The target was the phage head completion protein (GPL) from Enterobacterales.

Target sequence: MFDGKSIDYQQTTLQNDGFWPDIDAGDFERARTIPPVIDHGVVINALLTAIAELNMSLTATQTRYREAGYNTADAVPGPAAIDAVRRDGAPRRTHLTALYIKALYARAKADLLPEFATIGRRDAHPGQEAPDVRRGLLAESAMALRAIMQRPRCSVSLID

Starting binder sequence: SSERKKAFQKAYEELQRKTDKQFDKVEEKYPIDKPPQEFYKAMNEISESYIKELDAIIKKYKQ

This is the structural model for those sequences.
Amino acid sequence: MFDGKSIDYQQTTLQNDGFWPDIDAGDFERARTIPPVIDHGVVINALLTAIAELNMSLTATQTRYREAGYNTADAVPGPAAIDAVRRDGAPRRTHLTALYIKALYARAKADLLPEFATIGRRDAHPGQEAPDVRRGLLAESAMALRAIMQRPRCSVSLID
Amino acid sequence: SSERKKAFQKAYEELQRKTDKQFDKVEEKYPIDKPPQEFYKAMNEISESYIKELDAIIKKYKQ
Repeated sequence: MFDGKSIDYQQTTLQNDGFWPDIDAGDFERARTIPPVIDHGVVINALLTAIAELNMSLTATQTRYREAGYNTADAVPGPAAIDAVRRDGAPRRTHLTALYIKALYARAKADLLPEFATIGRRDAHPGQEAPDVRRGLLAESAMALRAIMQRPRCSVSLID
Repeated sequence: SSERKKAFQKAYEELQRKTDKQFDKVEEKYPIDKPPQEFYKAMNEISESYIKELDAIIKKYKQ
């Protein structure tokens, strides 16, 4: 049986900067359980805003990898991330791109939570405002971002 | 050698702690809910400094 909500998720790919992965808005909506009733343009704007903000923080990090010869985040060595289910058989995400996606999705969802609360108040339990959920998402994003910027895994191997 | 790796590990951990404190200060200075551009620029500047210091430590202890 197929989930009826999957027919409402958008079919939009957001072009990134050539180093960080392009972002499928539908994948974001599925992975973070974005209510299908939320306007597609609102979701796209949240993602675009988050991309611009994160990429500003990651300029030095990106430059460092490009100078080391890596043209995309997916090319950077490290433990491979466990693939999310891919519609098109695309390559598995690397650890670095998995951290980027985590930081991006958490930030974008945090920015969308006021829309959830409005929908919930009409159709759901009283008191559905979730400041703790928002703070948790913002913290998740910040932690993933710092993991990218302070990324070495095994420090002693750096000098071998 | 074991002594070289211990010295590197100590310097590395000190750099990680120093960098964490720098990030914490920037995160305390700006609202995390809607951070201005200055926040993201400050985070990037810390990242740039971290990269330079890490490279210097690696160079110092590399064989």

All structures and binding outcomes described here were computed from models of the complex, not measured.

## Mutant 1: D20V and D24E

In the binder's first helix, Asp20 and Asp24 both formed salt bridges with target Arg146, and Asp20 also hydrogen-bonded to target Gln150. Following D20V and D24E, the complex showed severely impaired predicted binding. Val20 and Glu24 only grazed the target. Valine cannot replace a carboxylate's polar bonds, and the longer glutamate may have placed its charge poorly. The starting sequence remained the working design.

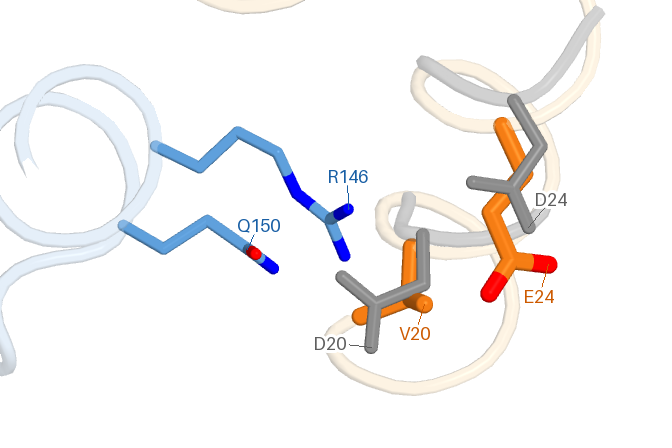
D20V and D24E beside target Arg146 and Gln150, with old side chains gray, new ones orange and target residues blue. Each close-up shows one of several predicted models, with close polar atoms joined by dashes; the discussion ignores those that don't recur across predictions.

## Mutant 2: D33G and I58E

Binder Asp33, in the connecting loop, made a backbone hydrogen bond with target Arg107, while Ile58, in the second helix, lay against target Leu158. The predicted outcome of D33G and I58E was no real change in binding. Gly33 lost the bond, but Glu58 paired with target Arg153, so losses and gains may have balanced. Neither edit was kept.

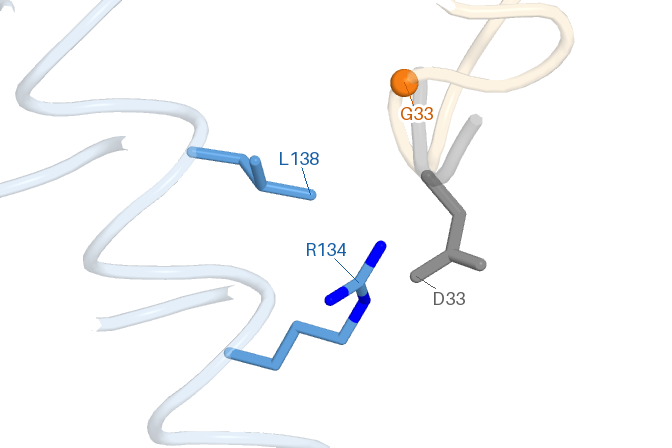
D33G with target Arg134 and Leu138.

## Mutant 3: Y12F and E27V

In the first helix, Tyr12 rested on target Pro152 and Ser155, and Glu27 formed a salt bridge with target Arg146. Y12F and E27V appeared to impair binding in the model. Phe12 only brushed Pro152, and Val27 had no charge to offer Arg146. Either loss could have been responsible, and both edits were dropped.

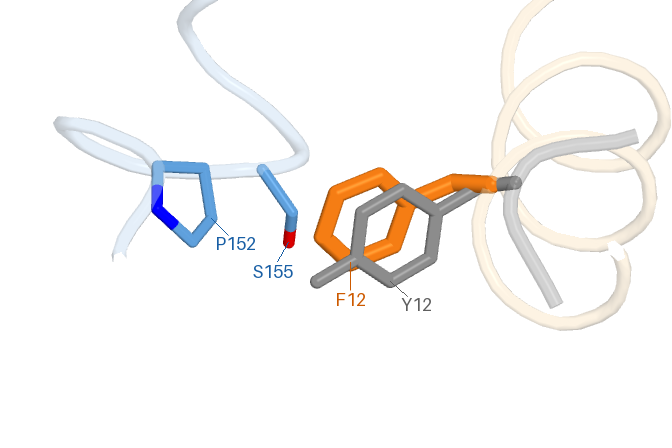
Y12F with target Pro152 and Ser155.

## Mutant 4: N44T and Y50I

In the second helix, Asn44 lay against target Ser57 and Thr59 and hydrogen-bonded to the backbone of Thr59 and Ala60. Binder Tyr50 leaned on target Gln150. For the N44T and Y50I mutant, expected binding was far weaker than the working design's. No reliable complex emerged, so the new contacts were unknown. Both replacements were shorter and may have failed to reach their partners. They were discarded.

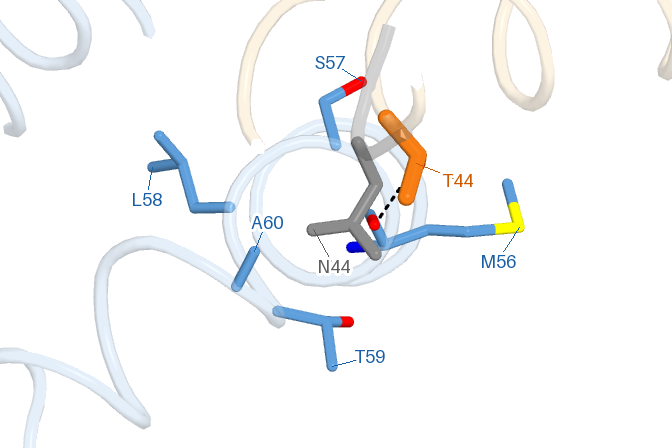
N44T with target Met56, Ser57, Leu58, Thr59 and Ala60.

## Mutant 5: Q16D and D55Q

Gln16, in the first helix, made a backbone hydrogen bond with target Gln150, and Asp55, in the second, paired with target Arg64. Following Q16D and D55Q, predicted binding was essentially unchanged. Asp16 still bonded to Gln150, while Gln55 found no lasting partner. The salt bridge was perhaps dispensable, or offset by new contacts from binder Tyr12 to target Arg153 and Cys154. The working design stood.

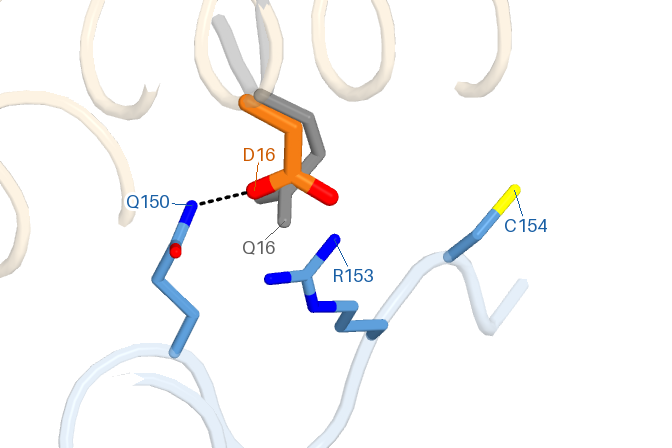
Q16D with target Gln150, Arg153 and Cys154.

## Mutant 6: N44L and S47M

One turn beyond Asn44 and its bonds to the target backbone, binder Ser47 hydrogen-bonded to target Thr61 and touched Met149. The predicted outcome of N44L and S47M was a large loss of binding. The model could not place this binder with confidence. Neither new side chain could reproduce the original hydrogen bonds, a plausible cause, and neither was kept.

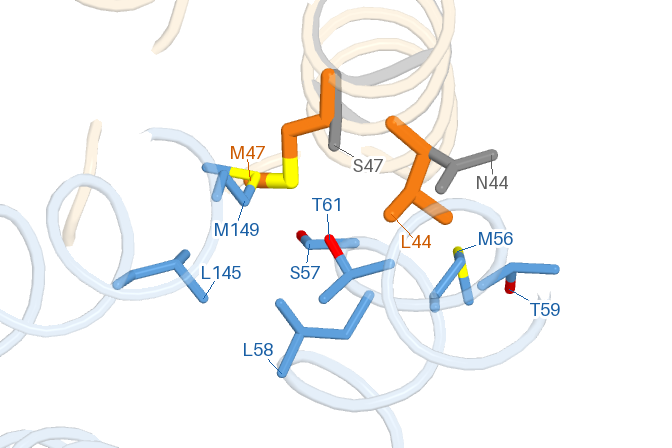
N44L and S47M laid onto the earlier design's pose, near target Ser57, Thr59, Thr61 and Met149.

## Mutant 7: K5H and S47R

Near the binder's N-terminus, Lys5 touched target Val156 and paired with Asp160. It was edited along with Ser47, the partner of target Thr61. K5H and S47R appeared to impair predicted binding severely, and were rejected. The binding geometry was uncertain. Arginine may have been hard to accommodate in the serine's place, though losing the lysine's salt bridge could also have mattered.

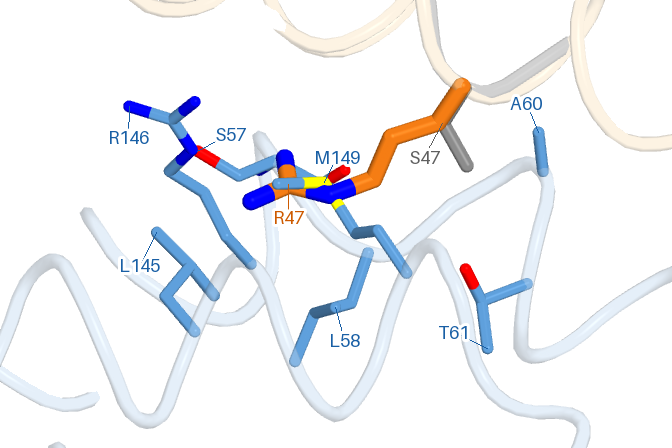
S47R laid onto the earlier design's pose, near target Thr61, Leu145, Arg146 and Met149.

## Mutant 8: E27D and S47A

These edits shortened binder Glu27, which paired with target Arg146, and removed the hydroxyl from Ser47, which bonded to target Thr61. For this mutant, expected binding was far weaker than the working design's, and it was set aside. Again no dependable complex formed. Alanine is small, so crowding could not explain every result at position 47. The hydroxyl itself may have mattered, although E27D clouded that inference.

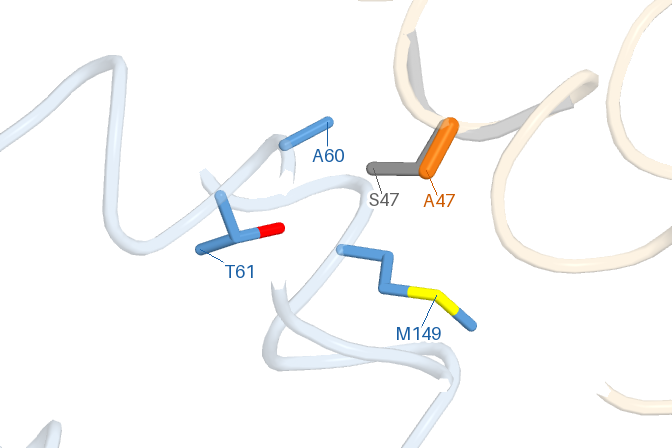
S47A laid onto the earlier design's pose, with target Ala60, Thr61 and Met149.

## Mutant 9: Q37F and Y40N

Early in the second helix, Gln37 and Tyr40 both lay against target Met56, and Tyr40 also touched and hydrogen-bonded to Glu53. Following Q37F and Y40N, the complex showed impaired predicted binding. Phe37 scarcely met Met56. Asn40 retained that contact and bonded to target Ser57 but lost Glu53, suggesting that tyrosine's reach was useful. The edits were not kept.

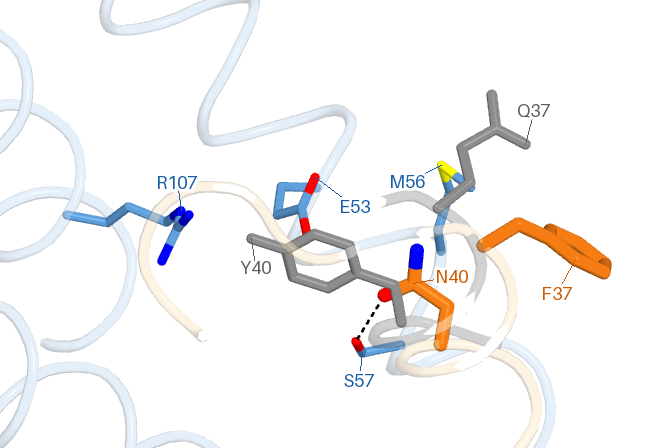
Y40N and Q37F with target Glu53, Met56, Ser57 and Arg107.

## Mutant 10: D33E and M43F

Loop residue Asp33 made its backbone bond with target Arg107, while Met43, in the second helix, only skimmed target Ser57, Arg146 and Met149. The predicted outcome of D33E and M43F was a gain in binding. Phe43 settled against target Ala142, Leu145, Arg146 and Met149, its ring apparently filling an underused, largely nonpolar patch. Glu33 formed a backbone bond with target Arg134 and a salt bridge with Arg135. Either edit could have helped, and both entered the working design.

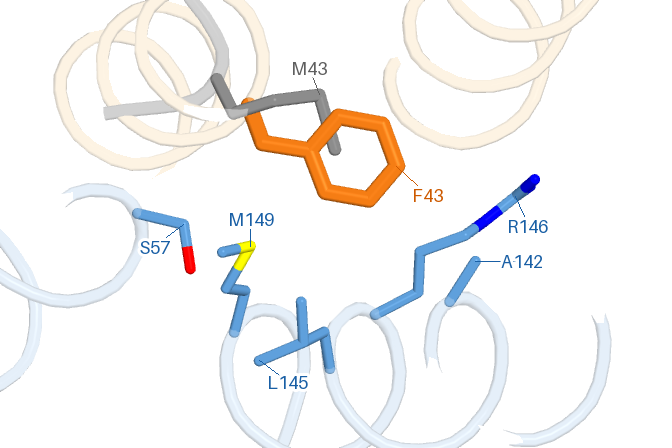
M43F with target Ser57, Ala142, Leu145, Arg146 and Met149.

## Mutant 11: F8Y and E27S

In the first helix, Phe8 nestled among target Ser155, Val156, Leu158 and Ile159, and Glu27 paired with target Arg146. F8Y and E27S appeared to weaken binding in the model. Tyr8 held only Val156 and Ile159, other binder residues lost their hold on Ile159, and Ser27 had no stable partner. A hydroxyl may have suited this nonpolar stretch poorly, but the missing salt bridge was an equally plausible cause. Both edits were dropped.

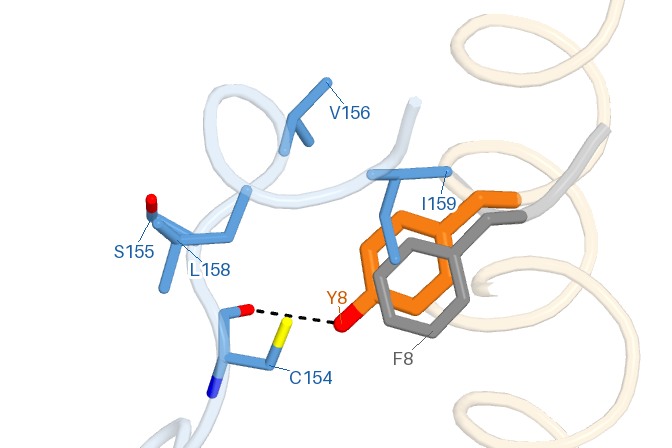
F8Y with target Cys154, Ser155, Val156, Leu158 and Ile159.

## Mutant 12: Q9N and E45K

Gln9, in the first helix, hydrogen-bonded to target Ser155, while Glu45, in the second, made no consistent contact. For the Q9N and E45K mutant, expected binding was on par with the working design's. The shorter Asn9 lost its bond, and Lys45 remained unengaged. Neither position seemed to contribute much, and the working design was unchanged.

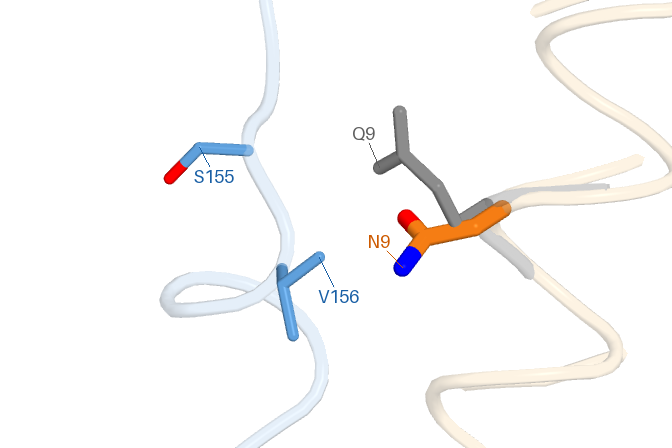
Q9N with target Ser155 and Val156.

## Mutant 13: S47F and D55K

In the second helix, Ser47 bonded to target Thr61 and touched Met149, and Asp55 paired with target Arg64. Following S47F and D55K, predicted binding was greatly impaired. Phe47 touched target Ala60, Thr61, Arg64 and Met149, and Lys55 paired with target Glu67, yet binder Thr19 and Tyr50 lost target Gln150, and Phe43 lost target Ala142. The ring may have wedged the surfaces apart while forfeiting the serine's hydrogen bond. The mutant was discarded.

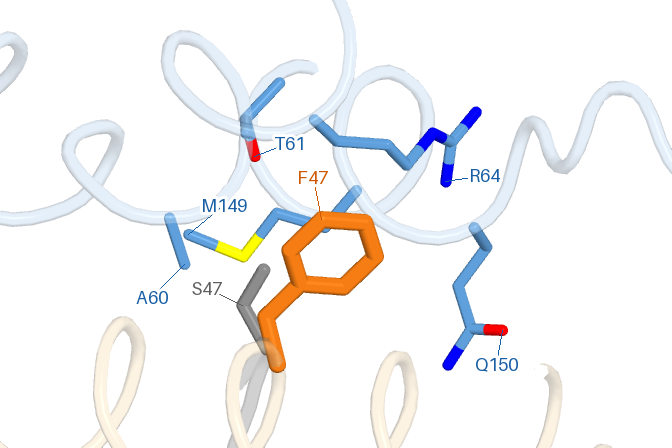
S47F with target Ala60, Thr61, Arg64, Met149 and Gln150.

## Mutant 14: E45K and I51N

Binder Glu45 had no steady partner, whereas Ile51, further along the same helix, rested on target Ala60 and Arg64. The predicted outcome of E45K and I51N was no real change in binding. Lys45 again stayed unengaged. Asn51 kept Arg64 and hydrogen-bonded to target Arg153, perhaps compensating for lost nonpolar contact. Neither edit was carried forward.

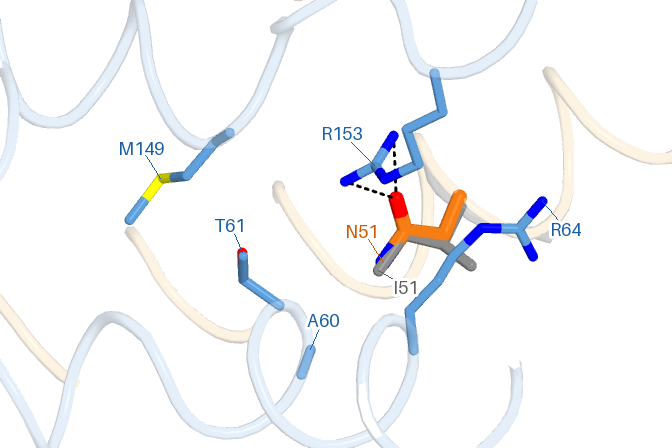
I51N with target Ala60, Thr61, Arg64, Met149 and Arg153.

## Mutant 15: F43Y and D55N

Binder Phe43 sat against target Ala142, Leu145, Arg146 and Met149, and Asp55 paired with target Arg64. F43Y and D55N appeared to impair predicted binding. Tyr43 touched only target Ser57 and Met149, and Asn55 had no lasting contact. Because a neutral amide at position 55 had been tolerated in mutant 5, the likelier cause was a hydroxyl intruding on the nonpolar patch. The working design kept Phe43 and Asp55.

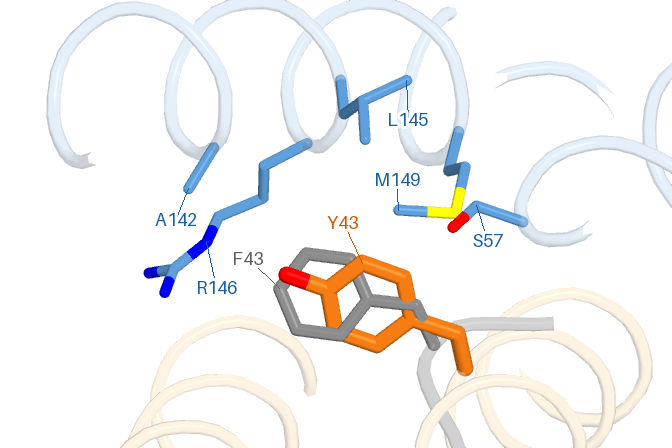
F43Y with target Ser57, Ala142, Leu145, Arg146 and Met149.

## Mutant 16: F23Y and E33F

Phe23, in the first helix, lay against target Arg146, Met149 and Gln150, and loop residue Glu33 engaged target Arg134 and Arg135. For the F23Y and E33F mutant, expected binding was far weaker than the working design's. No trustworthy arrangement was found, leaving the cause open. A hydroxyl may have fitted badly at position 23, or a ring may have disturbed the loop. Both edits were rejected.

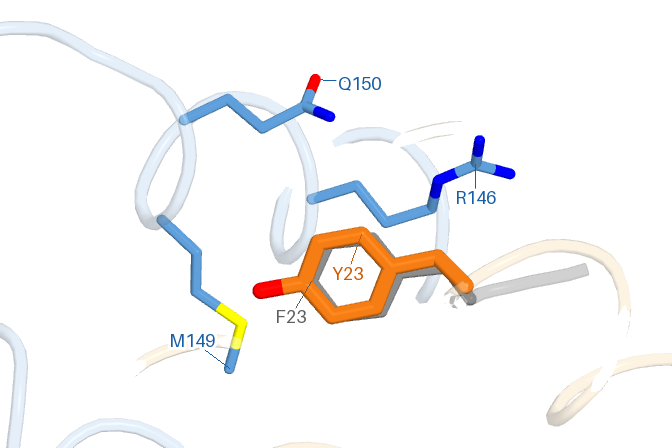
F23Y with target Arg146, Met149 and Gln150.

## Mutant 17: Y40D and E48Y

Binder Tyr40 now hydrogen-bonded to target Glu53 and Arg107 and touched Glu53, Ser57 and Leu145. Two turns along, Glu48 rested on target Ala60. Following Y40D and E48Y, the complex showed sharply impaired predicted binding. Tyr48 preserved the Ala60 contact. Asp40 bonded to Ser57 and paired with Arg107, but brought its negative charge close to Glu53. Repulsion and the missing ring probably outweighed those bonds, and the mutant was dropped.

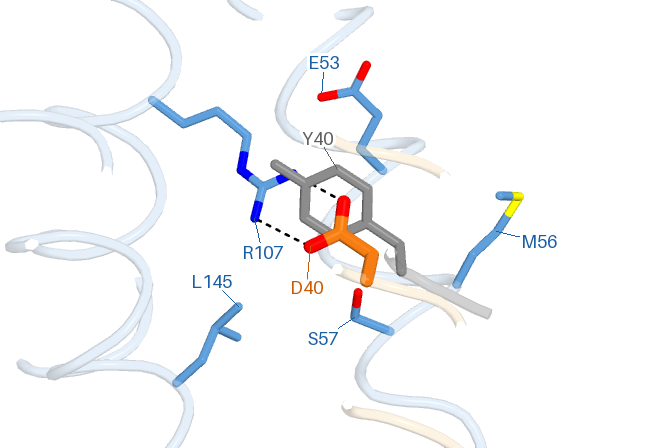
Y40D with target Glu53, Met56, Ser57, Arg107 and Leu145.

## Mutant 18: P35D and I46L

Pro35, in the binder's loop, touched target Leu138, while Ile46, in the second helix, had no consistent contact. The predicted outcome of P35D and I46L was a gain in binding. Asp35 found no stable partner, but Leu46 reached target Met149. Binder Thr19 also gained Met149, while Phe23 exchanged it for target Ala142. Leucine's different branching may have improved the fit around the methionine, though its effect was not isolated. Both edits were kept.

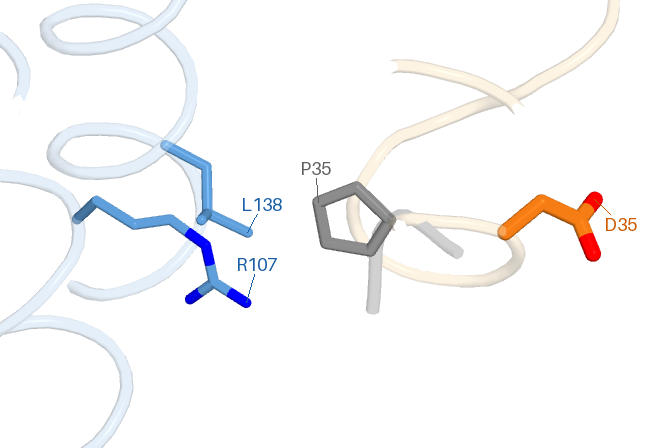
P35D with target Arg107 and Leu138.

## The final design

The best design overall was mutant 18, carrying D33E, P35D, M43F and I46L. Its interface was modelled with confidence, and its predicted binding was far better than the starting binder's.

Final sequence: SSERKKAFQKAYEELQRKTDKQFDKVEEKYPIEKDPQEFYKAFNELSESYIKELDAIIKKYKQ

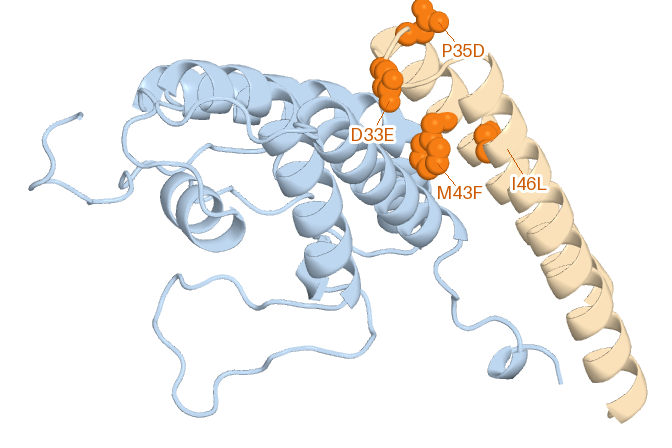
The final complex, with the target pale blue, the binder pale orange and side chains that differ from the start as orange spheres.

## What the target wanted

The predictions favored nonpolar cover for the target helix bearing Ala142, Leu145 and Met149, supplied by binder Phe23, Phe43 and Leu46, with Thr19 and Tyr50 spanning target Met149 and Gln150. Binder Phe8 covered target Val156 and Ile159. Mutants with tyrosine in place of any of these phenylalanines fared worse.

Among polar contacts, the predictions favored binder Asp20 facing target Arg146 and Gln150, Tyr40 reaching target Glu53 and Arg107, and Asn44 bonding to the target backbone at Thr59 and Ala60. Every mutant replacing binder Ser47 fared far worse, and every one replacing Glu27 lost ground, although the final model showed neither the serine's hydrogen bond nor the glutamate's salt bridge. Binder positions 9, 16, 45, 51 and 58 seemed more permissive.

The changes to avoid were short polar residues at binder position 40, especially an acid beside target Glu53, nonpolar replacements for Asp20 or Asn44, and any of the tested departures from the small, polar Ser47. Since all edits came in pairs, each of these preferences remained an inference.